# Side-chain swaps in a nanobody designed against acylphosphatase

The binder covers a face of acylphosphatase built from β-strands and their adjoining loops, where hydrophobic side chains lie among acidic and basic ones. It is a nanobody of 122 residues, numbered sequentially along the chain, as is the target, rather than by an antibody scheme.

Target sequence: MKKRLHVLVHGKVQGVNFRWATYEKALQLDLVGWVKNTPDRKVEAIFEGEEEDLEEMLKFVKAGPPASRVRAVGEEFSEPLNKFRDFVIDY

Starting nanobody: QVQLQESGGGLVQAGGSLRLSCAVSGSISNFFAFDWYRQAPGKQRELVASLFSSGNTFYADSVKGRFTITRDNAKNTVYLQMNSLKPEDTAVYYCHAKERATDYGPERNDYWGQGTQVTVSS

Folding the sequences together gives this model.
């Protein structure tokens, strides 16, 4: 079942290759959406795809890449918008 | 246009308590997350607490166990309860809110209040 996952990642998460690691994982899982740095030093992302793959993406985001320190993750599953064609890094 | 208005700041003795309020001009249910930030003179603005739409929270180590972020959906208000206040908690406190995510492209999805002063005397 196709779903939408919105995440907001707190911690040492900018300047640690988080967006690129997320982009690579999203492509691996055939997810569409975007990831960006926020002005208040967080990482925000939207993913759409199969629910099982979104659960795997959420696990990846909670762990973070090696240089990161994830302190908290806001997460929300919802119905997909079905407006994304690819996965992009957005700023 | 969403506006955030903080209130409840003031002067308090060390060990005392204050409750800050952040009134939201729109529907509070439109938001994914609320934050309280603070900025002391000569220091960078720092994240103090966050409340996610899921009900999960985050607290900076310096305030964990002393501060509590909550919301009242009926009043469209977010609160920061500050207990066991210390002189180092003296700062301007800012409310920050993030809307639920949208489509592609550049877009504004966050809002800031103008701040409320908290002063803790020893």
């Amino acid at each position: 079942m196709k779903k939408r996952l919105h995440v907001l990642v707190h911690g040492k998460v900018q300047g640690v290759n988080f967006r690129w690691a997320t982009y690579e994982k999203a492509l691996q899982l055939d997810l569409v959406g975007w990831v960006k740095n926020t002005p208040d030093r967080k990482v925000e992302a939207i993913f759409e795809g199969e629910e099982e793959d979104l659960e795997e993406m959420l696990k990846f985001v909670k762990a973070g890449p090696p240089a990161s320190r994830v302190r908290a993750v806001g997460e929300e599953f919802s119905e997909p918008l079905n407006k994304f064609r690819d996965f992009v890094i957005d700023y | 246009q969403v506006q955030l208005q903080e209130s409840g700041g003031g002067l308090v003795q060390a060990g005392g308590s204050l409750r800050l309020s952040c009134a939201v001009s729109g529907s509070i249910s439109n938001f994914f997350a609320f934050d309280w930030y603070r900025q002391a003179p000569g220091k960078q603005r720092e994240l103090v607490a966050s409340l996610f739409s899921s009900g999960n929270t985050f607290y900076a180590d310096s305030v964990k166990g002393r501060f509590t972020i909550t919301r009242d959906n009926a009043k469209n208000t977010v609160y920061l309860q500050m207990n066991s206040l210390k002189p180092e908690d003296t700062a301007v406190y800012y409310c920050h809110a993030k809307e639920r995510a949208t489509d592609y492209g550049p877009e504004r999805n966050d809002y800031w209040g103008q701040g409320t002063q908290v002063t803790v005397s020893s």

All structures and changes in binding described here come from computation, not from experiment. Each round makes its swaps in the reference, the best design so far, and is compared with it.

## 1. F32Y and F58T

With F32Y and F58T, the nanobody is predicted to bind much more weakly. In the reference, Phe32 of CDR1 lies across two target strands, against His6, Val7, Leu8, Gly74, Glu75 and Glu76, while Phe58 of CDR2 covers the target's His10, Arg71 and Ala72. The variant cannot be placed reliably, so either the added hydroxyl or the lost ring could be responsible.

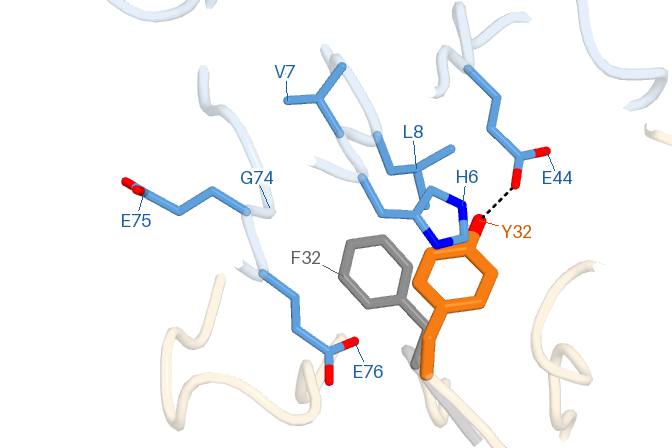
F32Y near target His6, Leu8 and Glu76, with the old side chain gray, the new one orange and target residues blue. These views use one predicted model apiece and draw its polar contacts as dashes; the discussion ignores those that don't recur across predictions.

## 2. F52Y and S53R

The predicted effect of F52Y and S53R, both in CDR2, is strongly negative. The binder's Phe52 rests on target His10, Val73 and Gly74, and its Ser53 hydrogen-bonds to target Glu76. Arginine could in principle pair with that glutamate, but no dependable complex emerges. The larger side chains may crowd the strand.

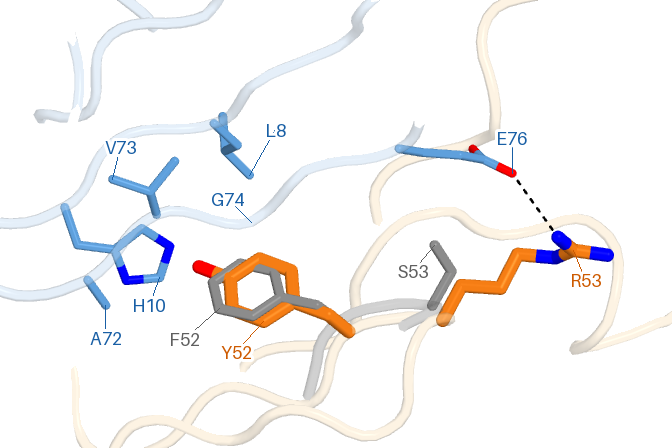
F52Y and S53R beside target His10, Gly74 and Glu76.

## 3. F32H and D103A

F32H with D103A comes out far behind in the prediction. Histidine puts a smaller, more polar ring on the strands, and alanine cannot make the salt bridge from Asp103 of CDR3 to target Lys83. The binding position becomes uncertain, and the two effects cannot be separated.

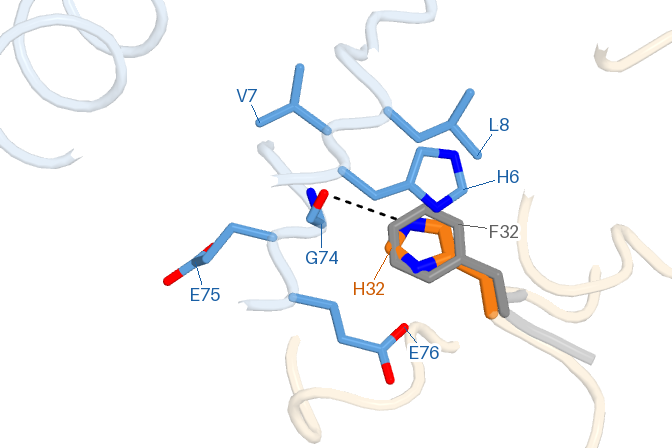
F32H among target His6, Val7, Leu8 and Glu76.

## 4. F52W and S54A

Predicted affinity falls sharply with F52W and S54A, and no reliable arrangement is found. Since the binder's Ser54 only grazes target Glu75, the likelier cause is tryptophan, whose double ring may not fit between target His10 and Gly74.

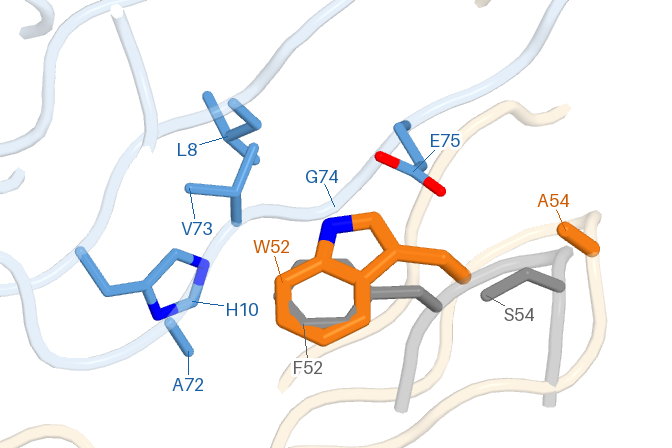
F52W and S54A near target His10, Gly74 and Glu75.

## 5. F32N and S50T

Combining F32N and S50T has a large negative predicted effect. Asparagine offers little of phenylalanine's flat, nonpolar surface, and threonine adds a methyl group where the binder's Ser50 hydrogen-bonds to target His10. Either might explain why the complex is no longer well defined.

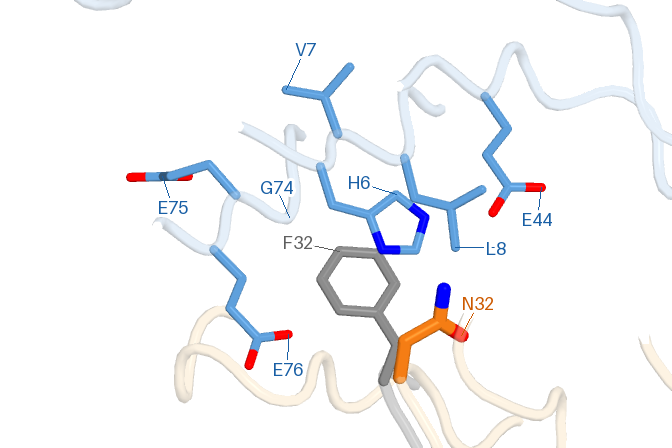
F32N facing target His6, Leu8 and Gly74.

## 6. F58Y and T102L

F58Y and T102L leave predicted affinity about the same. The binder's Tyr58 keeps target Arg71 and Ala72 but loses His10. In CDR3, Leu102 only brushes target Arg4, much as threonine brushed Arg4 and Leu81. Both positions appear tolerant, and the starting design remains the reference.

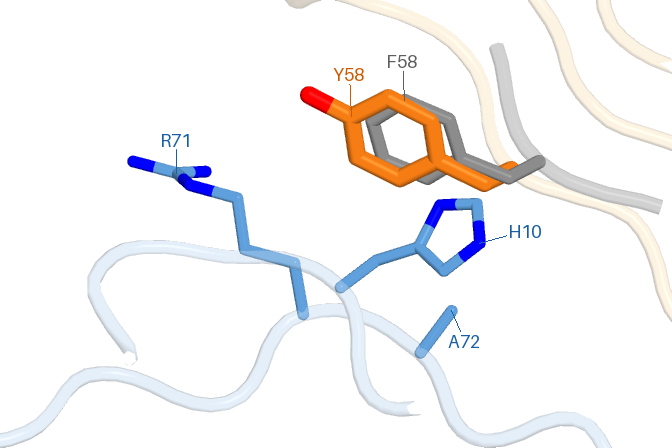
F58Y beside target His10, Arg71 and Ala72.

## 7. K98Y and A101L

With K98Y and A101L in CDR3, the nanobody is predicted to bind much more tightly. Lys98 lay against target Leu8 and formed a salt bridge with Glu44. Tyrosine gives up that bridge but keeps Leu8, adds packing against Thr38, Asp40 and Lys42, and hydrogen-bonds to Thr38 and Asp40. Its ring and hydroxyl seem well matched to a site running from a hydrophobic strand residue to a polar loop.

The binder's Leu101 retains alanine's backbone hydrogen bond to target Arg4 and its contacts with Trp34 and Ile46, and also reaches His6, probably filling this patch more fully. The gain belongs to the pair, and both swaps enter the reference.

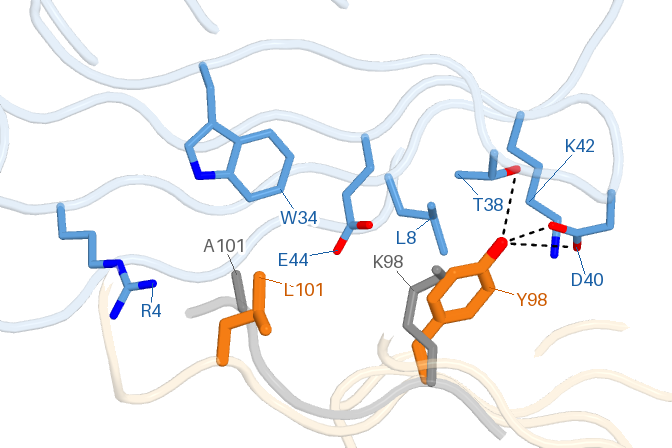
A101L and K98Y with target Arg4, Leu8, Trp34, Thr38 and Asp40.

## 8. L101Y, T102Y, Y104M and N109Y

Predicted affinity drops steeply with L101Y, T102Y, Y104M and N109Y, all in CDR3. Tyr101 gains a hydrogen bond to target Lys36 but loses His6, and Tyr102 remains marginal. Met104 gives up the packing on target Lys83 and Phe84, and Tyr109 the hydrogen bond to Glu44. Elsewhere, the binder's framework Arg45 loses its backbone hydrogen bond to target Arg41. These losses plausibly outweigh the new bond.

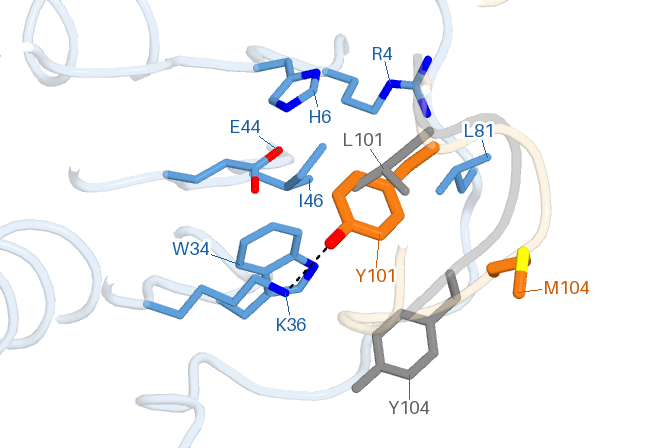
L101Y and Y104M near target Trp34, Lys36, Ile46 and Leu81.

## 9. G105N and N109I

G105N and N109I put the design far behind in the prediction. The binder's Gly105 grazed target Trp34 and its Asn109 bonded to Glu44, but neither replacement holds a steady contact. Although the binder's Arg108 now pairs with Glu44, its Tyr98 loses target Thr38, suggesting that the disturbance spreads along CDR3.

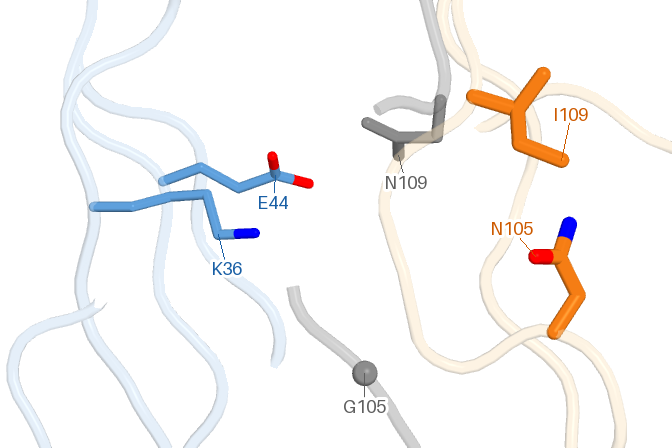
N109I and G105N with target Lys36 and Glu44.

## 10. S50G and Y98I

The pair S50G and Y98I is predicted to bind far more weakly, with no trustworthy placement. Glycine lacks the hydroxyl that bonded to target His10, and isoleucine lacks the one that bonded to Thr38 and Asp40. Hydrophobic bulk alone may not suffice at binder position 98, though that swap is not isolated.

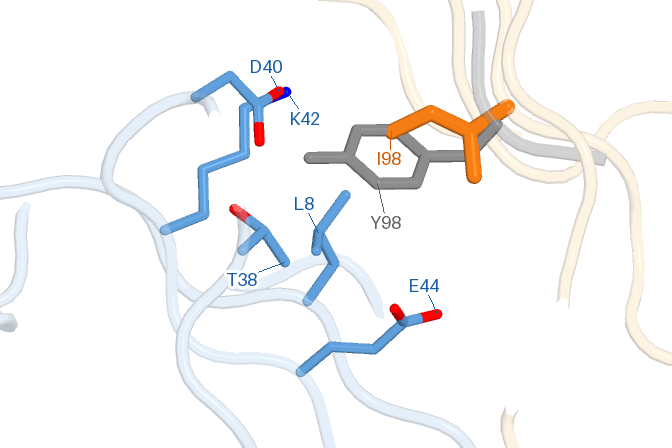
Y98I near target Leu8, Thr38 and Asp40.

## 11. F32Y, F52K, Y59E and Y98R

For F32Y, F52K, Y59E and Y98R, the predicted effect is heavily negative. Charged chains replace the rings lying on target His10 and Thr38, and the ring over Val7 gains a hydroxyl. The binder's Tyr59 had no stable contact to lose. Disrupted aromatic packing is a reasonable explanation, but the complex is too uncertain to confirm it.

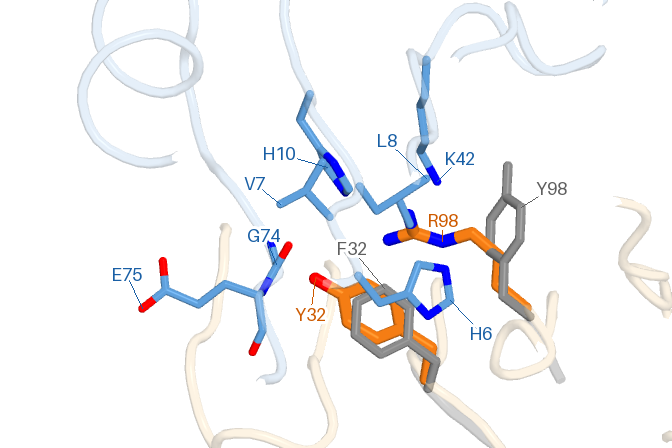
F32Y and Y98R, laid onto the earlier design's pose, near target His6, Leu8 and Lys42.

## 12. S54N, T102S, D103P and Y104T

S54N, T102S, D103P and Y104T yield a design predicted to bind more weakly. Binder positions 54 and 102 stay peripheral. Asp103 only skims the target in this reference, whereas proline packs against target Leu81 and makes a backbone hydrogen bond to Lys83. Thr104, however, loses Lys83 and Phe84, which may cost more than proline adds.

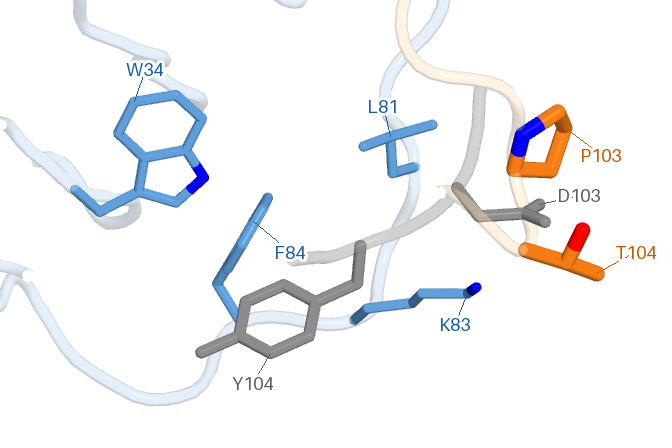
D103P and Y104T beside target Leu81, Lys83 and Phe84.

## 13. D35R, Y59D, L101V and Y104W

Predicted affinity falls a long way with D35R, Y59D, L101V and Y104W. Arginine reverses the charge of the binder's Asp35, which sits near target Asp40 but forms a salt bridge with Lys42. Valine shortens the side chain on target Trp34 and Ile46, and tryptophan enlarges the one on Phe84. Without a credible complex, no single cause can be assigned.

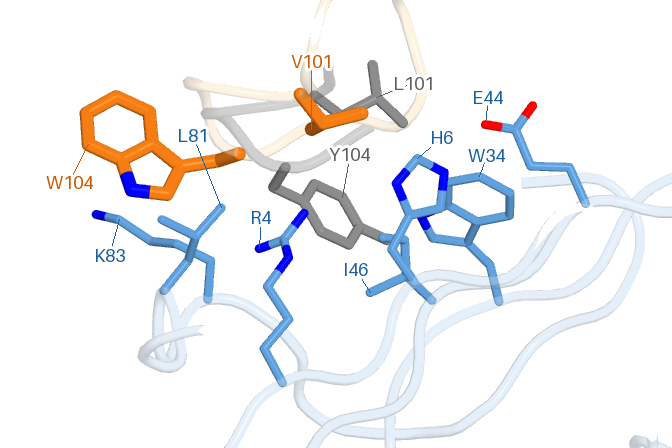
Y104W and L101V near target Trp34, Ile46 and Lys83.

## 14. F58L, T102S, Y104V and G105Y

F58L, T102S, Y104V and G105Y come out ahead in the prediction. The binder's Leu58 preserves the contacts with target His10, Arg71 and Ala72, and Ser102 stays marginal. Val104 keeps Lys83 and Phe84 and adds a backbone hydrogen bond to target Trp34.

Where glycine offered almost nothing, the binder's Tyr105 lies against target Trp34, Phe84 and Tyr91. The neighbouring Pro106 gains a backbone hydrogen bond to Tyr91, and the binder's Tyr98 now touches target Glu44. Covering the aromatic cluster is a plausible source of the gain, and all four swaps are carried forward.

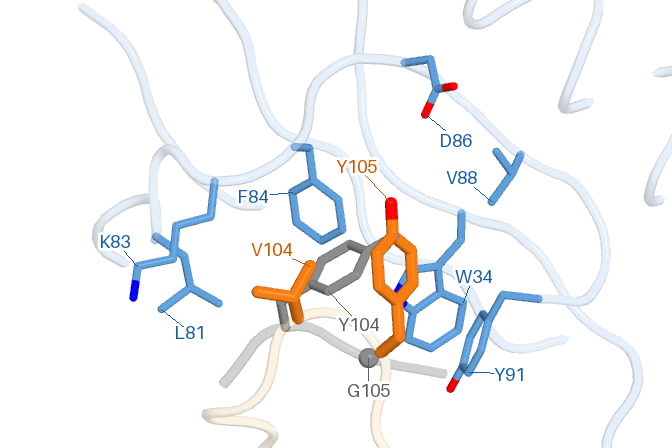
Y104V and G105Y with target Trp34, Lys83, Phe84 and Tyr91.

## 15. S53P and D110E

Predicted affinity rises with S53P and D110E. In CDR2, proline trades a hydrogen bond to target Glu76 for packing against it, and may stiffen the loop. In CDR3, the longer Glu110 reaches target Pro39 while remaining near the like charge of Asp40. The binder's His96 and Asn109 gain contacts with target Asp40 and Lys36 respectively, but some packing on Gly74, Arg71 and Glu76 is lost elsewhere. These mixed changes do not clearly explain the gain. The variant becomes the reference.

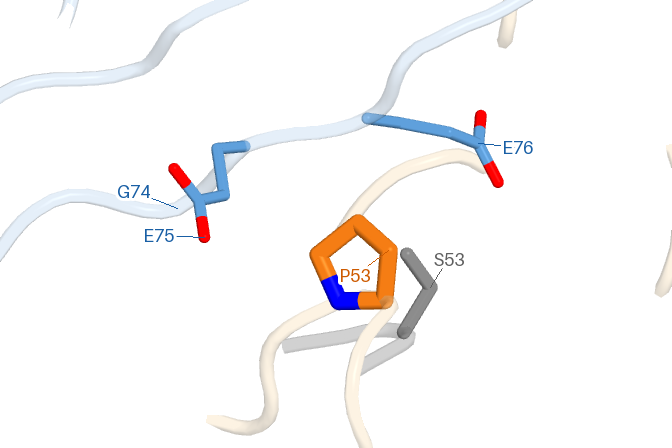
S53P beside target Gly74, Glu75 and Glu76.

## 16. A33E and D103I

With A33E and D103I, the nanobody is predicted to bind much more weakly and has no settled position. The binder's Ala33 and Asp103 only graze target Leu8 and Leu81 respectively, so lost contacts explain little. A charge beside hydrophobic Leu8 could be costly, as could a change in the shape of CDR3.

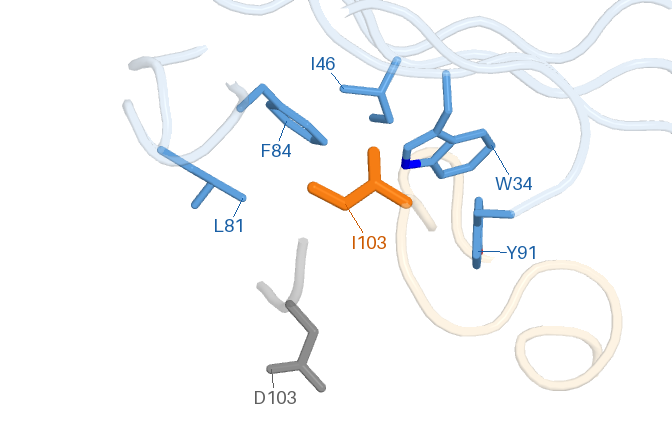
D103I, laid onto the earlier design's pose, near target Trp34, Leu81 and Phe84.

## 17. Y98K, D103E, V104Y and Y105G

Y98K, D103E, V104Y and Y105G fall far behind in the prediction. Apart from lengthening the acid at 103, they restore starting residues, removing the tyrosines that engage target Thr38 and Asp40 and the aromatic cluster. A setback is thus understandable, but the absence of any reliable complex is not fully explained, since the starting design had one.

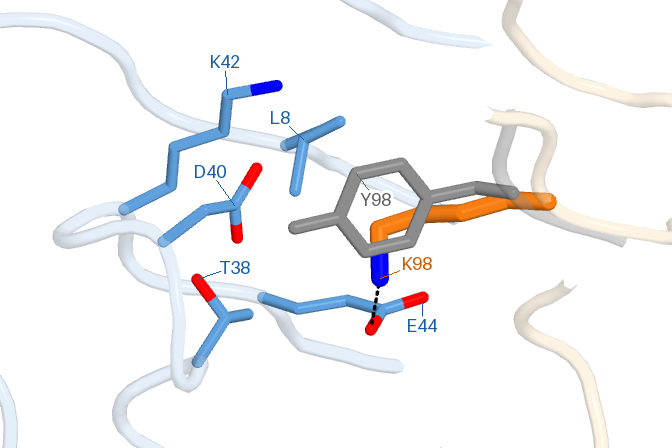
Y98K near target Leu8, Thr38, Asp40 and Glu44.

## 18. F32D and D103V

The predicted effect of F32D and D103V is strongly negative, leaving the binder's placement unresolved. Aspartate replaces a broad ring with a small charged group near target Leu8, Glu75 and Glu76, probably combining lost packing with repulsion. Valine alters a position with little target contact, though its share is unknown.

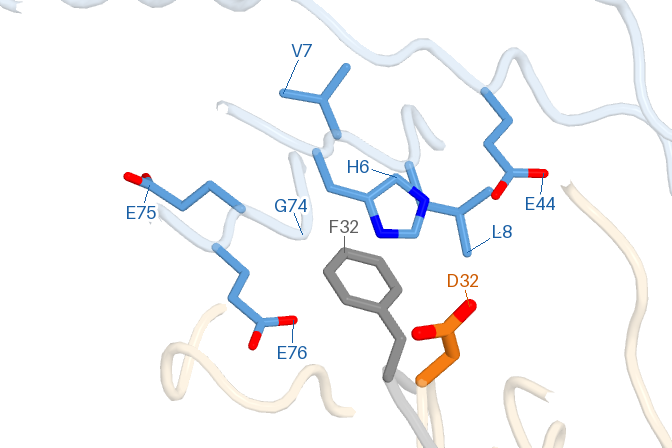
F32D among target His6, Leu8, Glu75 and Glu76.

## What this surface asks of a binder

The best design is that of round 15, carrying S53P, F58L, K98Y, A101L, T102S, Y104V, G105Y and D110E. Its interface is modelled with confidence, and it is predicted to bind far more tightly than the starting nanobody.

Final nanobody: QVQLQESGGGLVQAGGSLRLSCAVSGSISNFFAFDWYRQAPGKQRELVASLFPSGNTLYADSVKGRFTITRDNAKNTVYLQMNSLKPEDTAVYYCHAYERLSDVYPERNEYWGQGTQVTVSS

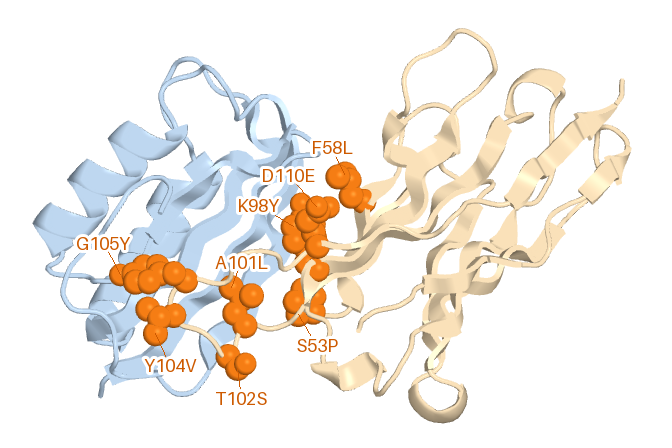
The final complex, with the target pale blue, the binder pale orange and side chains that differ from the start as orange spheres.

The predictions favor phenylalanine at binder positions 32 and 52, on the strands bearing the target's Leu8 and His10. Every variant replacing either fares much worse, even with another aromatic residue, although each carries other swaps too. Binder position 58 is more accommodating, accepting leucine or tyrosine, and proline suits position 53 when paired with Glu110.

In CDR3, the predictions favor tyrosine at 98, able both to pack on target Leu8 and to hydrogen-bond to Thr38 and Asp40. They also favor leucine at 101 on target Trp34 and Ile46, and valine at 104 with tyrosine at 105 against the cluster of Trp34, Phe84 and Tyr91. Position 102 contributes little direct contact.

The polar links worth preserving join the binder's Asp35 to target Lys42, its Arg100 to Glu76, and its Asn109 to Lys36 and Glu44. The predictions argue against small polar or charged residues in place of the packing rings, and against side chains at binder positions 104 and 109 that lose touch with the target.